An aspartate sits in a loop of this bacterial DUF2493 domain-containing protein, placing a negative charge beside a hydrophobic patch of methionine, proline, leucine and isoleucine. That mixed surface is the site for the nanobody followed here. All structures and binding effects described are computed predictions, not measurements.

Target sequence: MRVFVCGGRGFTDRESLRSALDRIASGARIDVVIHGDAAGADRLAGEWARLSGIRELAFPADWERHGRAAGPIRNRRMLVEGEPDLVVAFPGGRGTANMMRQARAAGVPVLEPITASGETSGR

Starting nanobody: QWQLVESGGGLVQAGGSLRLSCTASGFTFDYLIMGWYRQTAGNEREWVAFIIGPDLIFYADSVKGRFTISRDNAKNTVYLQMNSLKPEDTAVYYCAARDRETRKRSWGQGTPVTVSS

Backbone model:
């Protein structure tokens, strides 16, 4: 299974990210962790992959070539070239929202392990 | 050689229930990431529910608590039990599978579901 991880550059909750990815890995073998090579969730996902012996595939944005469009262009590349089976989205801003929207439009399931499910349950 | 065959769609009144079935052949069933998608007129396909392995199940927020995905490995079949149906659930429902080794995505031909008010 090819898992794409996204989230905010300010996301630091290593234990929640580890718990979510460990749960996913218990259900199916993860062959590669795909991320945008940014700070925050992307870096933590890379750390988790290395500690787990799982291959990484990083897609840094090319700000020099594309300017403000670099994020959305990189996000499209991750879908087309990365071929994720699942997107795991941690809390983030506009870039994370853009990634989730593109993934949904491409028919890729999007999981938000921290935000909606636990808090939406009203507990 | 692989195939996905959906069944169980139809016309139902609001508040009613339907059970969709998807039978997979030509795959090693235990390796599939399987799910249900739906498409309404004028919109893109959206995921509804998917299952990874025996236990890892996810639902879209719009169907959580009303729909249940399950699998029967003996029959190579994935089910979508749809309860408390609403007119907004009217769509063509597609079974989809992704082969973890080849990464090819496969779709069924779709089963129409109409929920009348």
């Amino acid at each position: 299974m090819r898992v794409f991880v996204c989230g905010g550059r300010g996301f630091t909750d290593r234990e929640s990210l580890r718990s979510a990815l460990d749960r996913i890995a218990s259900g199916a073998r993860i062959d590669v962790v795909i991320h945008g090579d940014a700070a925050g969730a992307d870096r933590l996902a890379g750390e988790w992959a290395r500690l787990s012996g799982i291959r990484e595939l990083a897609f840094p944005a090319d700000w020099e070539r594309h300017g403000r469009a670099a994020g959305p262009i990189r996000n499209r590349r991750m879908l087309v070239e990365g071929e994720p089976d699942l997107v795991v989205a941690f809390p983030g801003g506009r870039g994370t929202a853009n990634m989730m929207r593109q993934a949904r439009a491409a028919g890729v399931p999007v999981l938000e392990p921290i935000t909606a499910s636990g808090e939406t349950s009203g507990r | 050689q692989w195939q996905l065959v959906e069944s169980g769609g139809g016309l139902v009144q609001a508040g009613g229930s339907l059970r969709l079935s998807c039978t997979a052949s030509g795959f090693t069933f235990d390796y599939l990431i399987m799910g249900w998608y739906r498409q309404t007129a004028g919109n893109e396909r959206e995921w509804v529910a998917f299952i990874i392995g025996p236990d890892l199940i996810f639902y879209a927020d719009s169907v959580k608590g009303r729909f249940t995905i399950s699998r029967d490995n003996a029959k190579n079949t994935v089910y979508l039990q749809m309860n408390s149906l609403k007119p907004e659930d009217t769509a063509v429902y597609y079974c989809a599978a992704r082969d973890r080794e080849t990464r090819k995505r496969s779709w069924g031909q779709g089963t129409p579901v109409t929920v009348s008010s």

Residues are numbered sequentially along each chain, not by an antibody scheme. At the start, the binder's Arg98 in CDR3 forms a salt bridge with that aspartate, Asp85, while Ile33 in CDR1 rests against it and the target's Met1. CDR2 supplies Phe50, Ile52, Leu56 and Phe58, which together cover the target's Met1, Arg23, Ile24, Pro109 and Leu111. Each mutant is made from the current lead and replaces it only by ranking better.

The first mutant, I33M/R98H, ranks worse than the starting design. Methionine replaces the branched side chain against the target's Met1 and Asp85, and histidine, being short and mostly neutral, is unlikely to sustain Arg98's salt bridge. No reliable pose emerges to show which change matters.

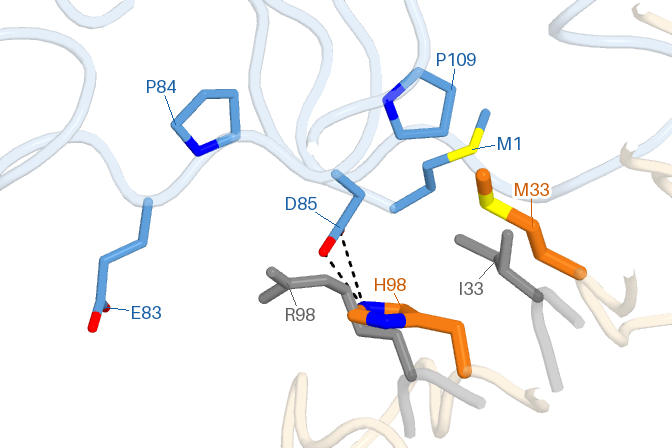
I33M/R98H near target Met1 and Asp85, with old side chains in gray, new ones in orange and target residues in blue. Here and below, any dashes link polar atoms that lie close in one sampled model; the text goes by what most predictions agree on, which may be fewer bonds.

With F50E/I52M, predicted binding is far weaker. In the current lead these CDR2 residues lie against the target's Pro109 and Met1, respectively. The mutant cannot be placed with confidence, but burying a carboxylate against proline would plausibly be costly.

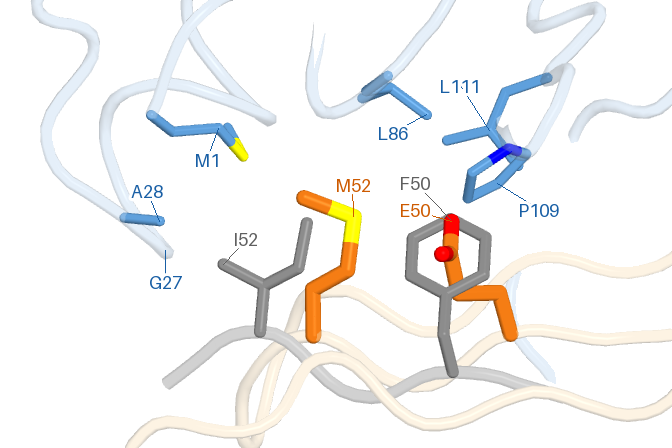
F50E/I52M with target Met1, Pro109 and Leu111.

L56F/R100E underperforms in silico. The binder's Leu56 fits against Arg23 and Ile24 on a target helix, while Arg100 in CDR3 only grazes the target's Arg29. A rigid ring may suit that helix less well than leucine, though the mutant's pose is too uncertain to tell.

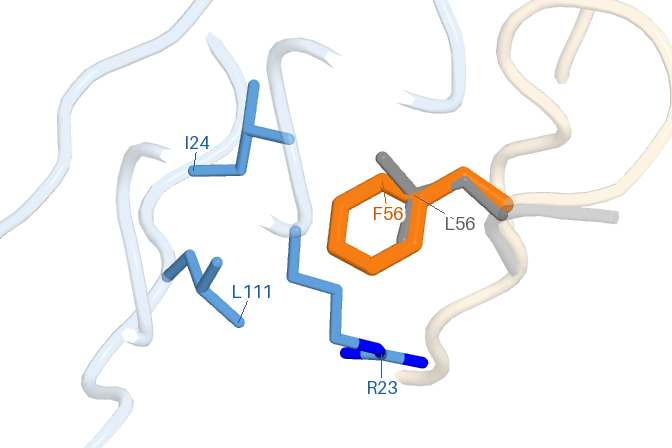
L56F overlaid on the earlier pose, beside target Arg23 and Ile24.

I52Y/R105V ranks about the same, so the starting design stays. Tyr52 keeps the contact with the target's Met1 and adds Asp85, whereas Val105 in CDR3 gives up a hydrogen bond to the backbone of target Gly107. The binder shifts, and its Arg103 loses a salt bridge to Glu83. Gains and losses may cancel.

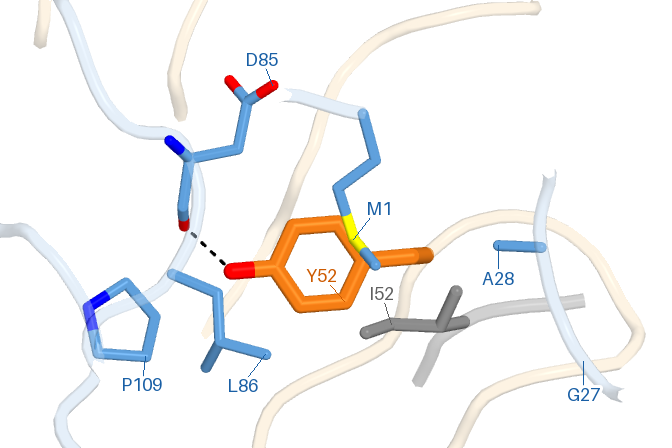
I52Y among target Met1, Asp85 and Leu86.

Predicted affinity decreases with G53R/P54L. Both original CDR2 residues merely brush the target's Gly27, and the mutant has no dependable pose, so contacts explain little. Glycine and proline often shape turns, and replacing them may distort the loop.

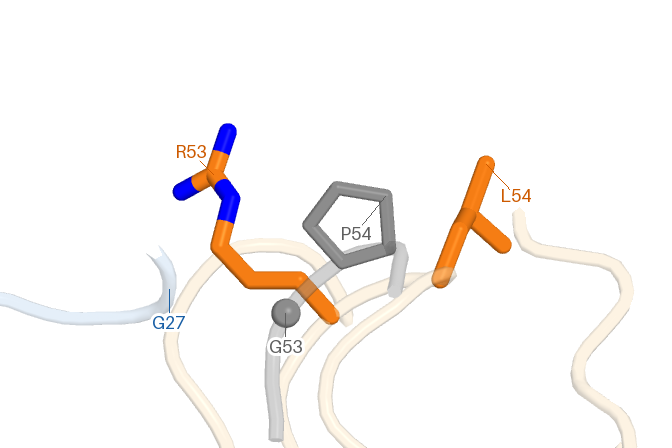
G53R/P54L next to target Gly27.

R103D is expected to reduce affinity. The binder's Arg103 lies near the like-charged target Arg2, which might seem to invite an acid, but it also pairs with Glu83. An aspartate would probably be repelled by Glu83 and nearby Asp85, although its placement is unresolved.

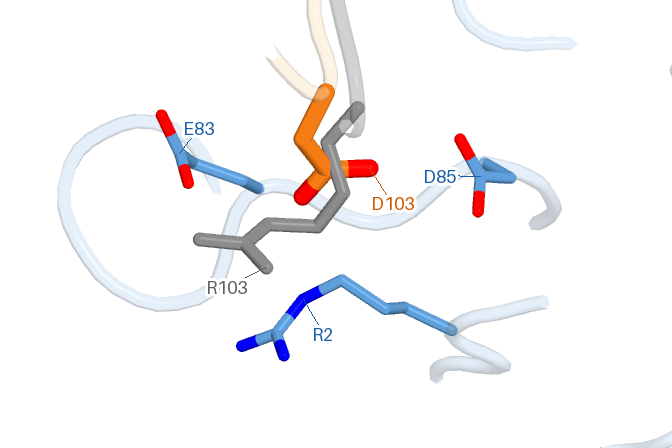
R103D overlaid on the earlier pose, with target Arg2, Glu83 and Asp85.

R98A/R103I ranks far worse. It removes both CDR3 salt bridges, to the target's Asp85 and Glu83, and yields no convincing complex. The likely problem is that neither new side chain offers this acidic loop a polar partner.

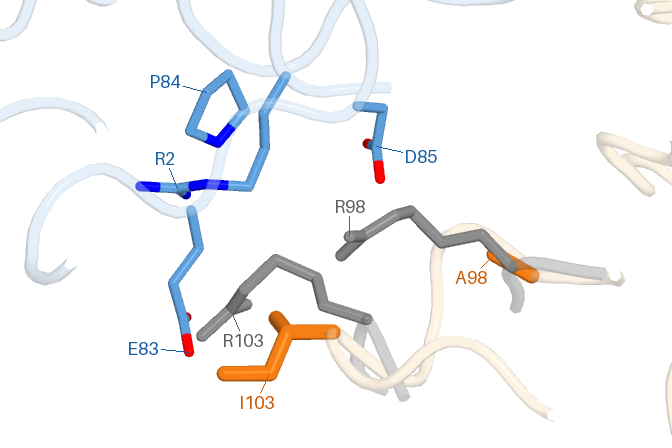
R98A/R103I overlaid on the earlier pose, near target Glu83 and Asp85.

R105G ranks better and becomes the current lead. Arg105 touched the target's Gly107 and hydrogen-bonded to its backbone, whereas glycine makes no lasting contact. Elsewhere, the binder's Arg103 now leans on Asp85. A smaller, more flexible residue may let CDR3 settle more comfortably, so a modelled hydrogen bond is not always worth keeping.

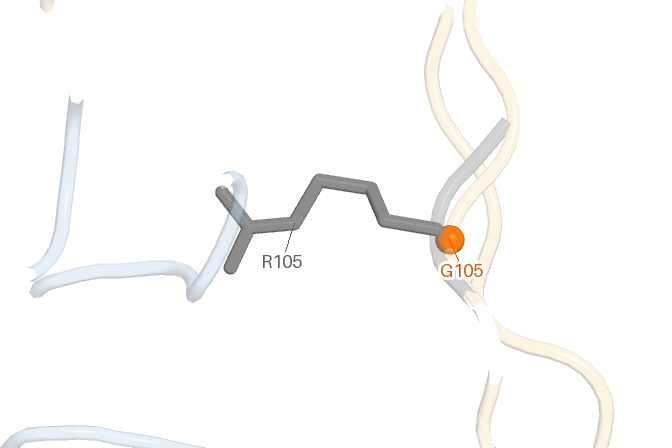
R105G, with the old binder overlaid on the new pose.

Predicted binding is weaker for F58S/R98I. In the current lead, the binder's Phe58 spans the target's Arg23, Ile24 and Leu111. Serine retains only Leu111 and adds a hydrogen bond to the backbone of Val110, while Ile98 lets go of Asp85. The pose shifts, and its new contacts apparently cannot make up for the lost ring and salt bridge.

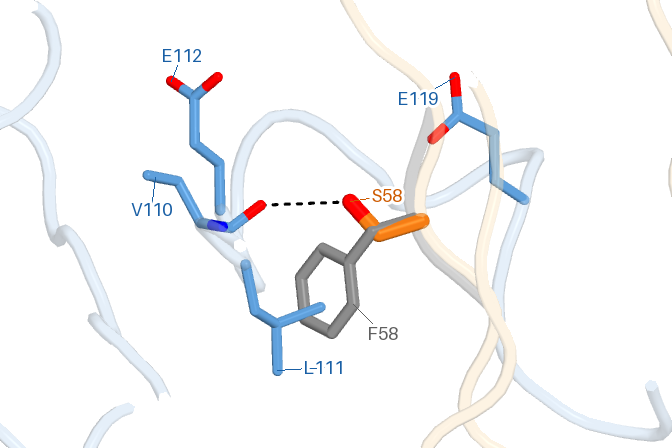
F58S near target Val110 and Leu111, with the old binder overlaid on the new pose.

L32I/F58Y underperforms the current lead in silico. In CDR1, Ile32 keeps leucine's contact with the target's Met1 but misses Asp85. Tyr58 stays on Leu111 but leaves Arg23 and Ile24, perhaps because its hydroxyl fits poorly there. Both changes look conservative, yet each trims the interface.

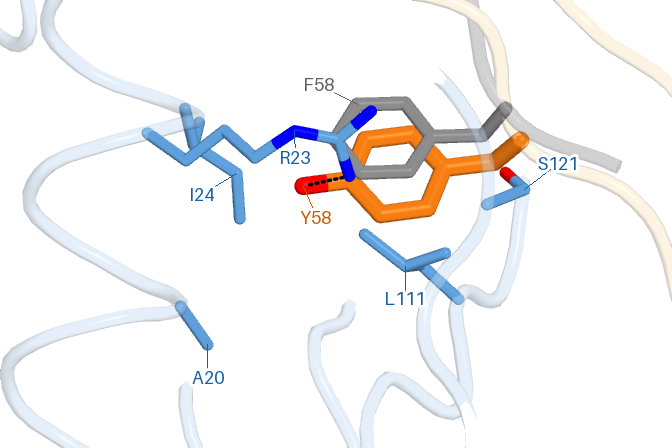
F58Y beside target Arg23, Ile24 and Leu111.

With I33R, predicted affinity decreases sharply. The current lead's Ile33 nestles among the target's Met1, Leu86 and Pro109. Although Asp85 is close, these immediate neighbors are nonpolar and probably cannot accommodate a long, charged side chain. No trustworthy pose is found.

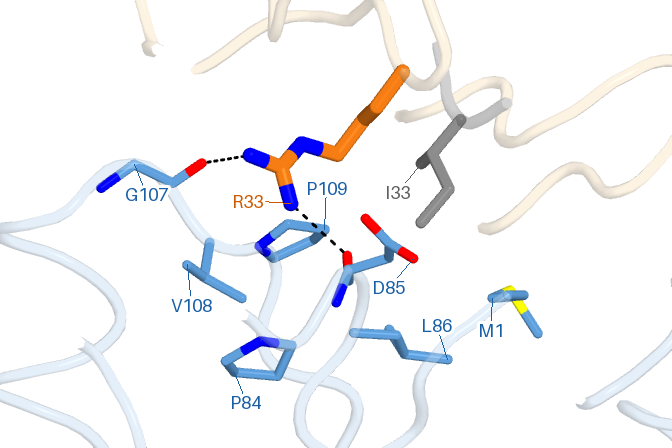
I33R among target Met1, Asp85, Leu86 and Pro109.

P54T/F58R ranks far worse. Thr54 gains a backbone-to-backbone hydrogen bond with the target's Gly27, which proline only skimmed. Arg58, however, keeps just Leu111 of phenylalanine's packing partners and brings a positive charge near the target's Arg23. Repulsion and lost packing plausibly outweigh the new bond.

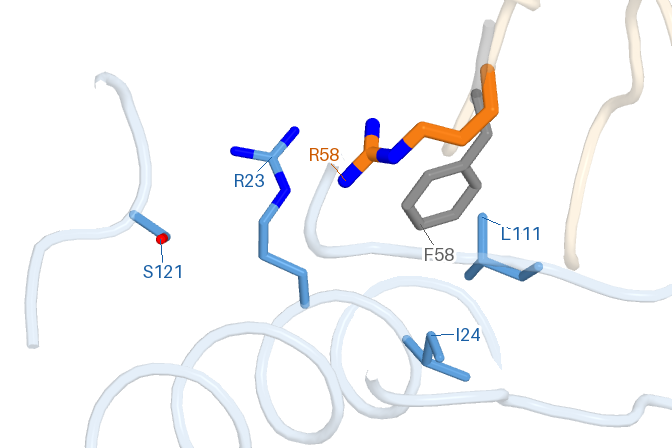
F58R with target Arg23, Ile24 and Leu111.

F50I/R98Y is expected to enhance affinity, and both changes join R105G in the current lead. Ile50 rests on the target's Leu111, where Phe50 had come to make only glancing contact with Val110. Tyr98 trades the salt bridge for hydrogen bonds to Asp85 and the backbone of Pro84, and also lies against Val108 and Pro109. A ring tipped with a hydroxyl seems well matched to this border between polar and nonpolar surface, though neither change is tested alone.

The binder's framework also engages: Tyr37 hydrogen-bonds to the backbone of target Val110, Glu44 pairs with target Arg101, and the backbone of Arg45 bonds to target Arg104. Meanwhile, the binder's Leu32 leaves Met1 and Asp85.

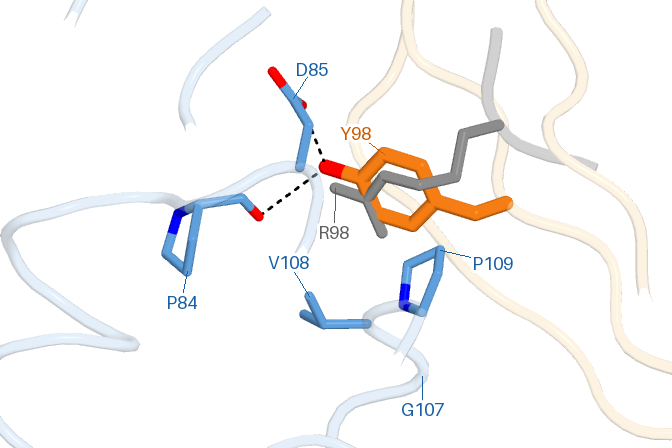
R98Y with target Pro84, Asp85, Val108 and Pro109.

I57L/Y98R gives weaker predicted binding. In CDR2, residue 57 keeps its backbone hydrogen bond to the target's Arg23. The restored Arg98 still reaches Pro84 and Asp85 in a shifted pose, but forms no salt bridge and misses Val108 and Pro109. This supports a role for the tyrosine ring, although I57L may contribute.

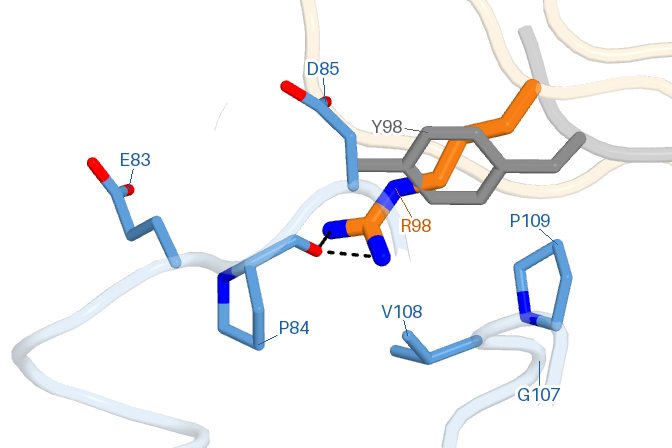
Y98R with target Pro84, Asp85, Val108 and Pro109.

R103I/G105D underperforms by a wide margin in silico. The current lead's Arg103 now forms a salt bridge with the target's Asp85, which isoleucine cannot do. Aspartate adds bulk and charge where Gly105 scarcely meets the target's Gly107. Either could be responsible, and the mutant's pose is uncertain.

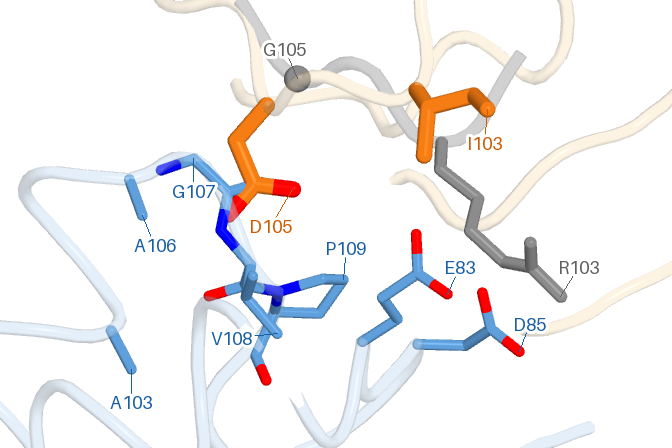
R103I/G105D overlaid on the earlier pose, near target Glu83, Asp85 and Gly107.

Predicted affinity increases with I50T/R100T, and both changes are carried forward. Thr50 preserves the contact with the target's Leu111. Thr100 sits against Asp85, which Arg100 hardly reached. The binder loses Arg45's hydrogen bond to Arg104 and Ile52's contact with Leu86, so contacts alone do not explain the gain. Compact side chains may simply fit more easily.

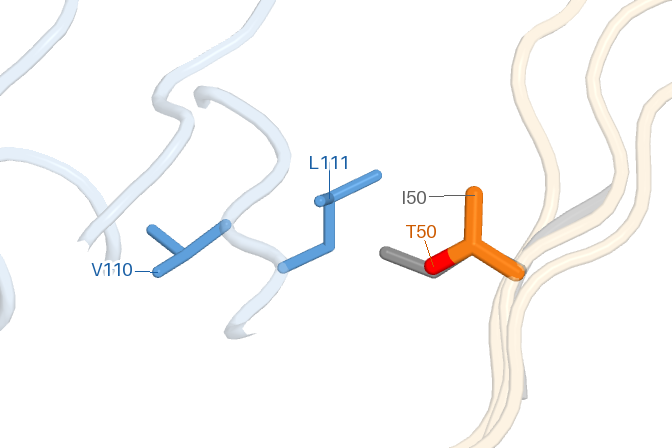
I50T beside target Val110 and Leu111.

I52K/G105Y is expected to reduce affinity greatly. The binder's Ile52 lightly touches the target's Ala28 and Leu86, as Gly105 does Gly107. With no credible pose, one can only infer that lysine is poorly suited to those nonpolar neighbors, or that tyrosine crowds CDR3.

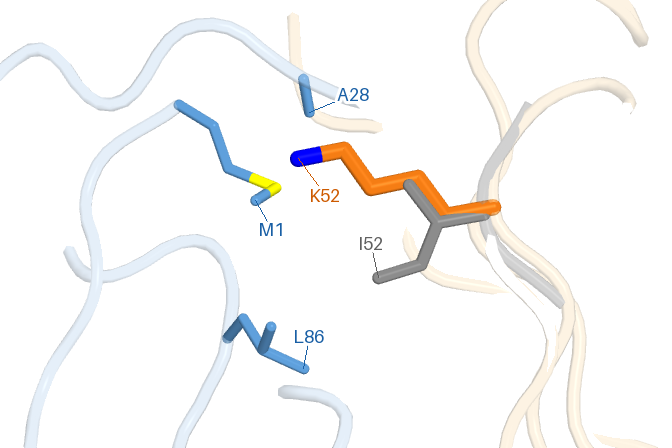
I52K overlaid on the earlier pose, near target Met1, Ala28 and Leu86.

For T50F/F58Y, predicted binding is far weaker. Both binder positions bear on the target's Leu111, and Phe58 also covers Arg23 and Ile24. Enlarging both may overcrowd the patch, though the mutant's placement is unreliable. Earlier leads tolerated Phe50, so any cost it has probably depends on its neighbors.

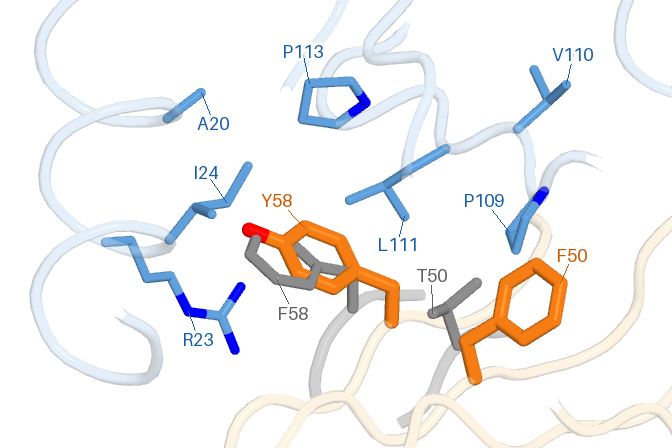
T50F/F58Y around target Arg23, Ile24 and Leu111.

The best design overall carries F50T/R98Y/R100T/R105G. It ranks far better than the start, and its interface is predicted with confidence.

Final nanobody: QWQLVESGGGLVQAGGSLRLSCTASGFTFDYLIMGWYRQTAGNEREWVATIIGPDLIFYADSVKGRFTISRDNAKNTVYLQMNSLKPEDTAVYYCAAYDTETRKGSWGQGTPVTVSS

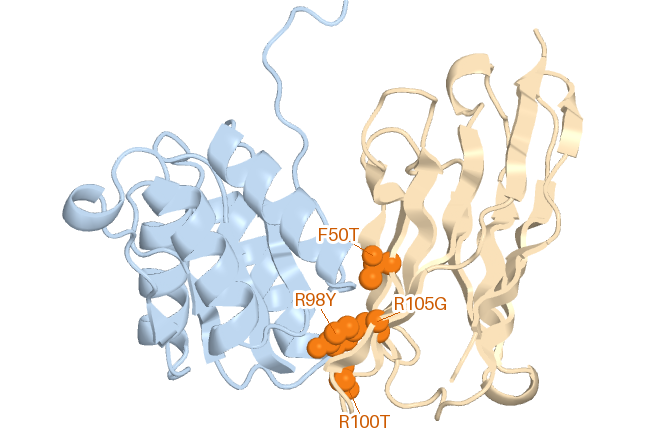
The final complex, with the target in pale blue, the binder in pale orange and side chains that differ from the start as orange spheres.

The predictions favor a binder that surrounds the target's Asp85 with CDR3. Tyrosine at 98 supplies hydrogen bonds while covering the target's Val108 and Pro109, threonine at 100 packs alongside, and arginine at 103 provides the countercharge. Glycine is preferred at 105, the only gain traced to a single change.

Across the target's Arg23, Ile24 and Leu111, the favored binder has leucine at 56, phenylalanine at 58 and a compact residue such as threonine at 50, with isoleucine at 33 against Pro109. Its framework completes the modelled interface, although these positions are never varied: Tyr37 bonds to the backbone of target Val110, Trp47 covers Leu111 and Glu112, Glu44 pairs with Arg101 and Arg104, and Trp107 also meets Arg104.

The clearest things to avoid are arginine at binder position 33 and aspartate at 103, each of which lowers predicted affinity on its own. Paired changes also argue, less directly, against charges at 50 or 52, replacing Phe58 even with tyrosine, disturbing Gly53 and Pro54, and putting aspartate or tyrosine at 105.